The target is bacterial cyclic pyranopterin monophosphate synthase.

Target sequence: MELTHLDGEGQAFMVDVGGKEMTERVAVAAALVKMKPETLELILAGNIKKGDVFASARIAGIMAAKRTPDLIPLCHPIPLTSAAVEVKPQKPDAVEIIVTVKCRYTTGVEMEALTAASVAALTIYDMCKAVDRGMEITCLRLLSKSGGRSGEYHRTETE

Starting binder sequence: SDERLIRQLKDALRAIYKMAKNNPKLQRQALEALERVKKVKKGQAALEIFEDFLNAPDDSAIPKIQAIVRKEVQ

Predicted structure:
Amino acid sequence: MELTHLDGEGQAFMVDVGGKEMTERVAVAAALVKMKPETLELILAGNIKKGDVFASARIAGIMAAKRTPDLIPLCHPIPLTSAAVEVKPQKPDAVEIIVTVKCRYTTGVEMEALTAASVAALTIYDMCKAVDRGMEITCLRLLSKSGGRSGEYHRTETE
Amino acid sequence: SDERLIRQLKDALRAIYKMAKNNPKLQRQALEALERVKKVKKGQAALEIFEDFLNAPDDSAIPKIQAIVRKEVQ
């Protein structure tokens, strides 16, 4: 990819971005929120006082992905092209969160995906803590990343 | 509670529209999302429209959008 700038004399020049290309980069992260089966039933029935748990977690995760540099001090801002948060019941006693983040940039978006999964999980905890203080946020991990010079990463079952 | 979620998302989009009066691109994005949410009956469909909207603005708008979501969706 060729980057072009104009100086004050109208000349175009190419900018070398240190050997890193502007490429499509994708990261997928996951988390699990363990809970009592009764808590999961309340979520699915729409009986949580604070509102729609899954909708709130999805919205919170998208916003958190975009705010990652405000939360993680050494992360630089990355313009995201997509942040998608899936929140699915894992019966009988868990909710699974899967986050996919995409950008076209010179660095990857694994921290954005991990941050989004974390905040979606915290949102579930916050909304449900009145009925289940014992919920456990667990299995926060990167599932895959692609698009960088270092190649792809895909989590295996043993990792 | 499809009805409640749809109402909350409409209210959030209306508030974002008002907040963005000096940001014409964000205003158009909010209005377009609002008109789409008005046409659906399922909470899941309204949510997907809102999620598409959240992906569209640049990241500098997200803190103000978050403040509105805090007020209107919970």

All structures and changes in binding described here come from a model's assessment of each variant's predicted interface, and none is measured.

## Trial 1: D59S and V73I

With D59S and V73I, both in binder helix 4, the variant scores above the starting design. Serine gives up the aspartate's salt bridge to target K66 but still rests against it. Isoleucine just reaches target I59, whereas valine has no steady contact. Either edit could be responsible for the gain, and both enter the running best.

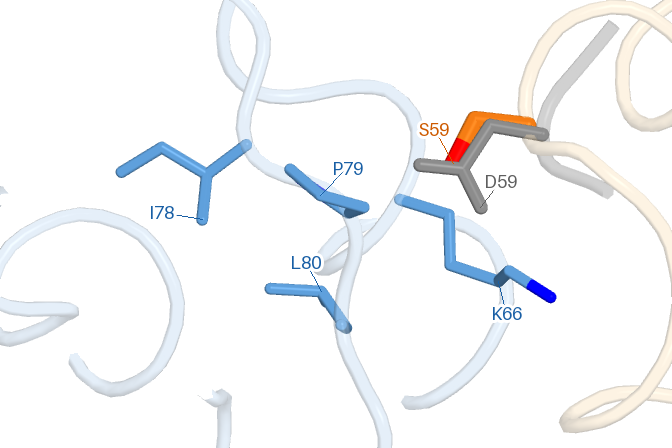
D59S beside target K66, I78, P79 and L80, with the old side chain in gray, the new one in orange and target residues in blue. The close-ups each come from a single predicted structure, whose polar contacts are dashed; the text counts only contacts that most of the models share.

## Trial 2: V69L

V69L, in helix 4, makes the design less likely to bind than the running best, by the model. Both valine and the longer leucine lie against target M63, so the contacts do not explain the decline. Valine stays.

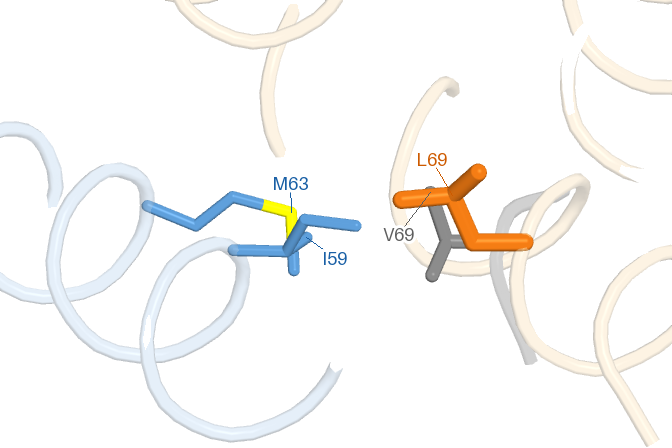
V69L with target I59 and M63.

## Trial 3: E51Q and N55Q

The helix 3 pair E51Q and N55Q scores far below the running best and is dropped. The model cannot place this variant reliably. Beforehand, binder E51 lies against target R58 and I62 and forms a salt bridge with the arginine, while binder N55 meets target S82 and A83 and hydrogen-bonds to the latter's backbone. Neutralizing the acid or lengthening the amide could each upset a polar anchor.

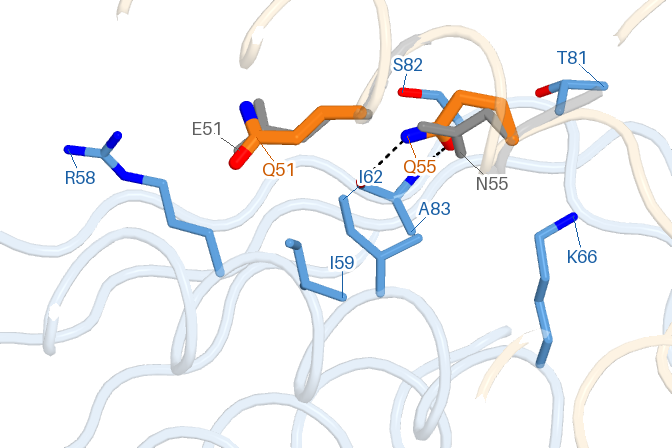
E51Q and N55Q among target R58, I62, K66, S82 and A83.

## Trial 4: L47F and Q66R

Combining L47F in helix 3 with Q66R in helix 4 leaves the design far less likely to bind than the running best, by the model. Binder L47 normally sits against target A55 and I59, and binder Q66 touches target M63 and hydrogen-bonds to R67. No dependable arrangement emerges for the variant. The ring may be too bulky, or the new arginine may repel target R67. Neither edit is kept.

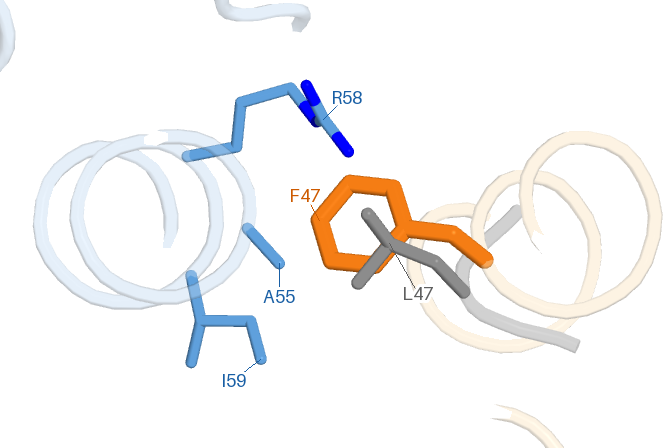
L47F beside target A55, R58 and I59.

## Trial 5: Q66Y

Q66Y, in helix 4, scores far below the running best. Tyrosine keeps the contact with target M63 but loses the hydrogen bond to R67, and binder S59 leaves target K66. New packing of binder L47 against target R58 and binder I65 against target M63 apparently cannot compensate. Glutamine, whose amide seems better placed to meet target R67, is retained.

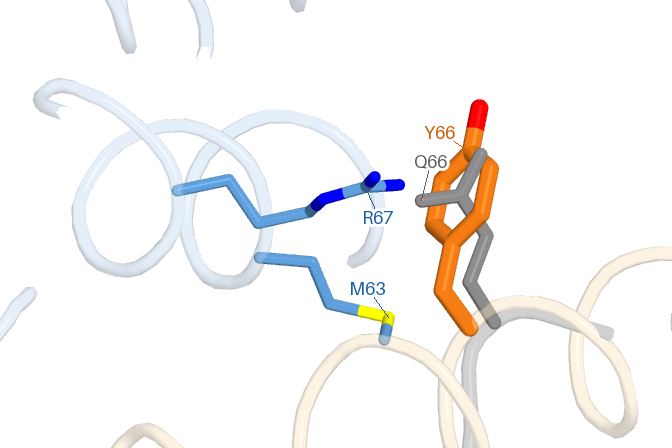
Q66Y with target M63 and R67.

## Trial 6: I62L

By the model, the helix 4 edit I62L makes the design much less likely to bind than the running best. Isoleucine spans target M63, K66 and R67, whereas leucine misses M63. Binder L54, S59 and P63 also lose their packing against target I62, K66 and R67, respectively. Because the two side chains are isomers, the result points to shape as the cause. Isoleucine stays.

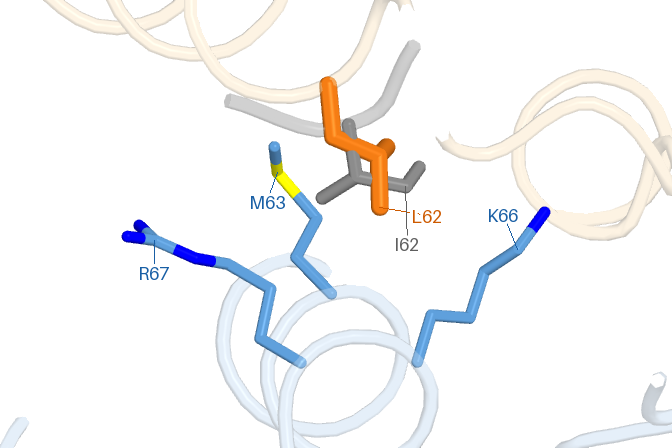
Binder I62L against target M63, K66 and R67.

## Trial 7: I62Y

At the same binder position, I62Y scores far below the running best and is set aside. Tyrosine touches target M63, K66 and R67 just as isoleucine does, and binder L47 and I65 gain packing. Target K66, however, loses its backbone hydrogen bond with binder L54 and its contact with binder S59. The ring may fit only by displacing its neighbours.

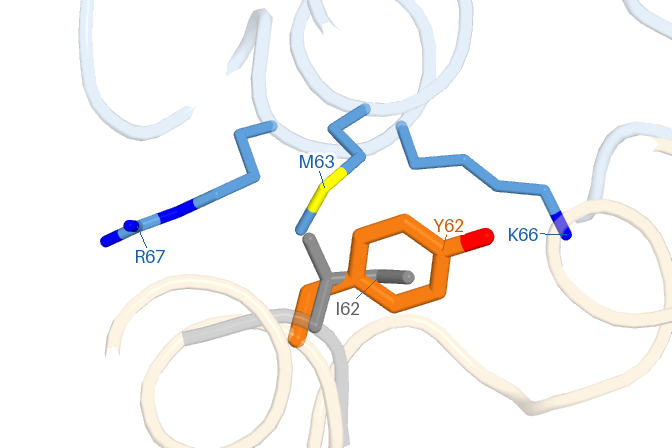
Binder I62Y beside target M63, K66 and R67.

## Trial 8: N55L

A variant carrying N55L in helix 3 scores below the running best. Leucine preserves the packing against target S82 and A83 and the backbone hydrogen bond to K66, but its nonpolar side chain cannot hydrogen-bond to the A83 backbone. That loss is a plausible cause, although other contacts shift too: binder V69, for example, moves from target M63 to I59. Asparagine remains.

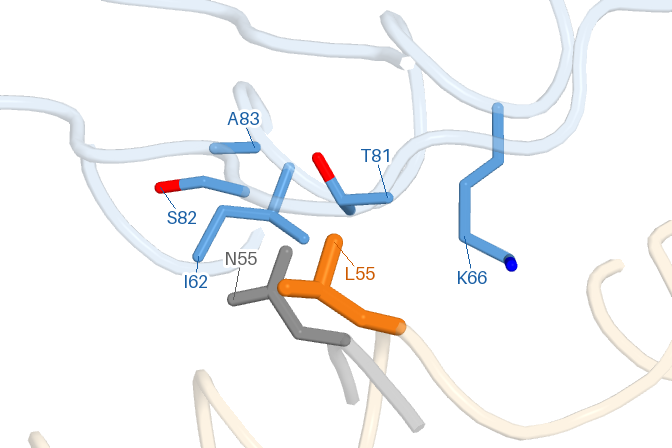
N55L near target K66, T81, S82 and A83.

## Trial 9: L5N and L54W

Together, L5N in helix 1 and L54W in helix 3 score far below the running best, and both are discarded. Binder L5 ordinarily covers target A55, while binder L54 nestles among target I59, I62 and M63. After the edits, the binder's placement is uncertain. Tryptophan may overfill this hydrophobic patch, or asparagine may be too polar for its site.

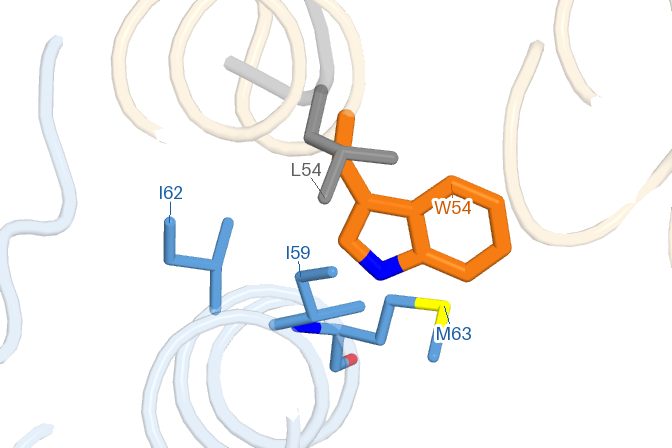
L54W, laid onto the earlier design's pose, with target I59, I62 and M63.

## Trial 10: I73K

With I73K in helix 4, the model finds the design far less likely to bind than the running best. Isoleucine only grazes target I59, yet the lysine variant has no reliable docked position. A charge may be unwelcome beside that nonpolar residue, but so light a contact hardly explains so large an effect. Isoleucine is kept.

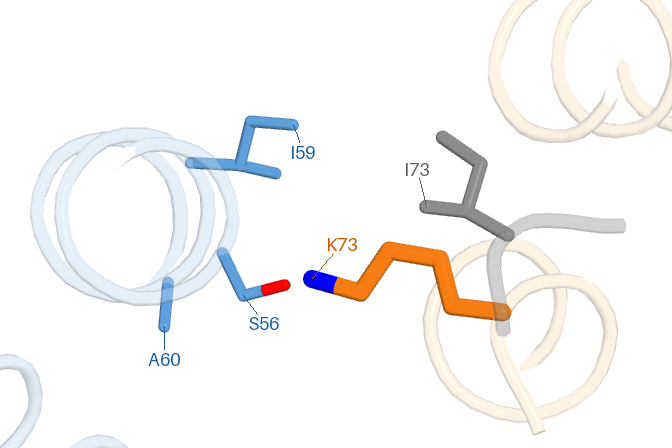
I73K near target S56, I59 and A60.

## Trial 11: F50M

F50M, in helix 3, scores far below the running best and is not adopted. Phenylalanine presses against target I59, which methionine merely brushes. Binder L54 also loses target I62 and binder S59 loses target K66, although binder L47 gains target R58. The broad, rigid ring probably supports the surrounding packing in a way a flexible chain cannot.

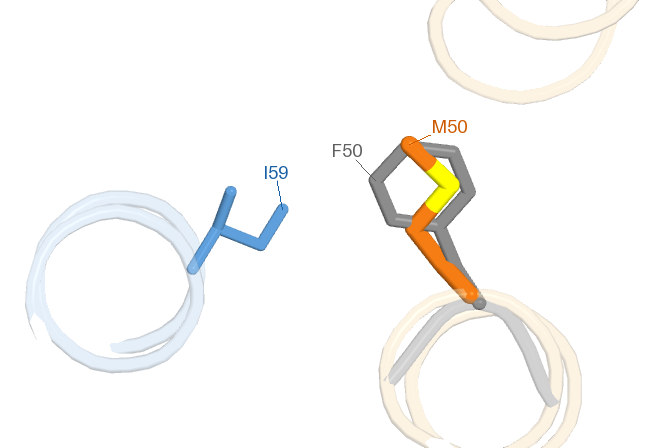
F50M beside target I59.

## Trial 12: F50I and I62R

Pairing F50I in helix 3 with I62R in helix 4 makes the design much less likely to bind than the running best, by the model. The original residues cover target I59 and the M63, K66 and R67 cluster, respectively, but the variant cannot be positioned with confidence. Losing the ring may hurt, as may bringing a positive charge to a basic surface. Neither edit goes forward.

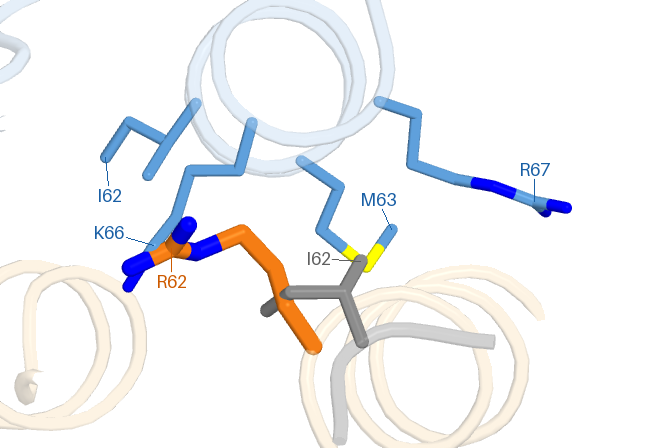
Binder I62R, laid onto the earlier design's pose, with target I62, M63, K66 and R67.

## Trial 13: Q44E

Q44E, in helix 3, scores above the running best. Glutamine makes only glancing contact with target R58, whereas glutamate forms a salt bridge with it, and binder L47 now lies against that arginine too. The edit adds negative charge with almost no change in shape, so charge pairing is the likely benefit. It joins the running best.

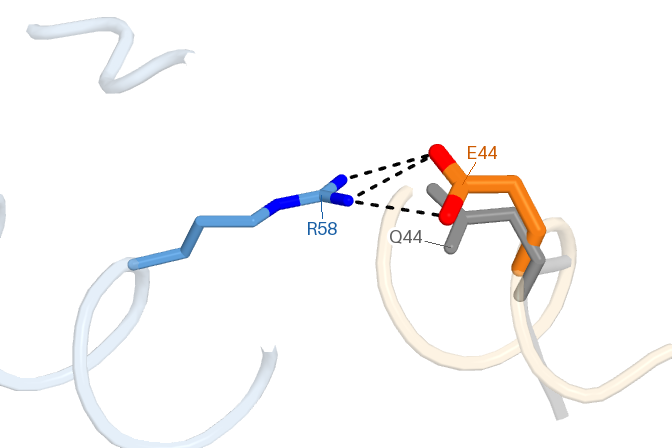
Q44E with target R58.

## Trial 14: E44D and I62W

The combination of E44D in helix 3 and I62W in helix 4 scores far below the running best. The shorter aspartate loses the salt bridge to target R58, and tryptophan keeps target M63 and K66 but misses R67. Among other rearrangements, binder L54 parts from target I59 and M63. Too little reach, too much bulk or both could be at fault, and the pair is dropped.

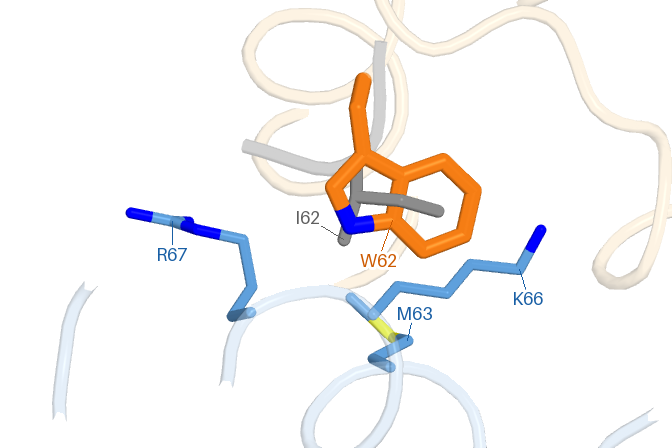
Binder I62W among target M63, K66 and R67.

## Trial 15: P57V

P57V, in the loop between helices 3 and 4, makes the design more likely to bind than the running best, by the model, and is carried forward. Proline and valine both make a backbone hydrogen bond to target K66, so the contacts leave the gain unexplained. Removing the proline ring may let the loop settle more easily.

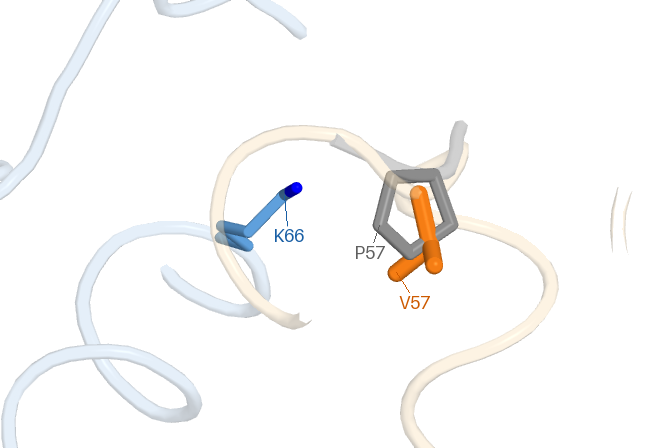
P57V beside target K66.

## Trial 16: E51W

The helix 3 edit E51W scores far below the running best. Tryptophan still lies against target R58 and I62 but cannot form the glutamate's salt bridge. Target R58 also loses its salt bridge with binder E44 and its contact with binder L47, while binder L5 leaves target A55. Packing alone seems unable to replace the charge, and glutamate stays.

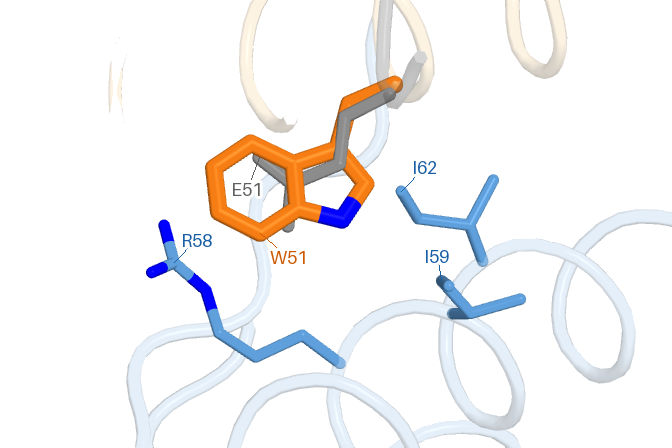
E51W with target R58, I59 and I62.

## What the predictions favor

The best design overall comes from trial 15. It carries Q44E, P57V, D59S and V73I, scores far above the starting design and has a confidently predicted interface.

Final binder sequence: SDERLIRQLKDALRAIYKMAKNNPKLQRQALEALERVKKVKKGEAALEIFEDFLNAVDSSAIPKIQAIVRKEIQ

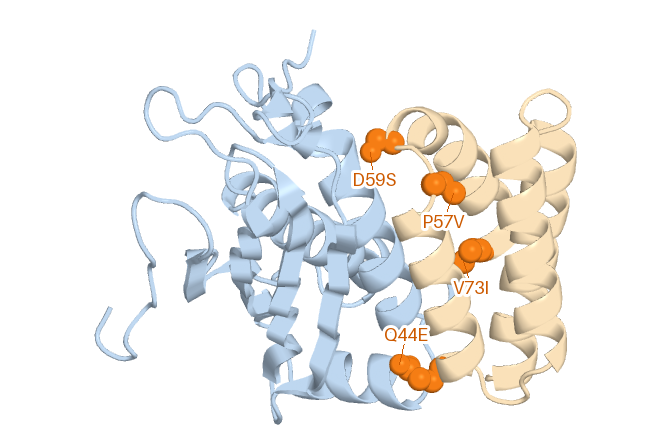
The final complex, with the target in pale blue, the binder in pale orange and the side chains that differ from the start as orange spheres.

The predictions favor a closely fitted hydrophobic centre on binder helices 3 and 4. Binder L47, F50 and L54, joined by L5 from helix 1, cover the target helix at A55, I59, I62 and M63, while binder I62 fits against target M63, K66 and R67. Shape appears to matter as much as hydrophobicity: the binder does better with phenylalanine than methionine at 50, with isoleucine than leucine or tyrosine at 62, and with valine than leucine at 69.

Around this centre, the model prefers specific polar partners. Glutamates at binder positions 44 and 51 pair with target R58, and the amides of binder N55 and Q66 hydrogen-bond to the target's A83 backbone and to R67, respectively. Target K66 is met by backbone hydrogen bonds from binder positions 54, 55 and 57, with valine preferred over proline at 57 and no apparent need for an acid at 59.

The predictions argue against trading these polar side chains for aromatic or aliphatic ones, against lysine at binder position 73 and, less certainly because the edits come in pairs, against extra bulk at 47 and 54 or arginine facing the target's basic residues.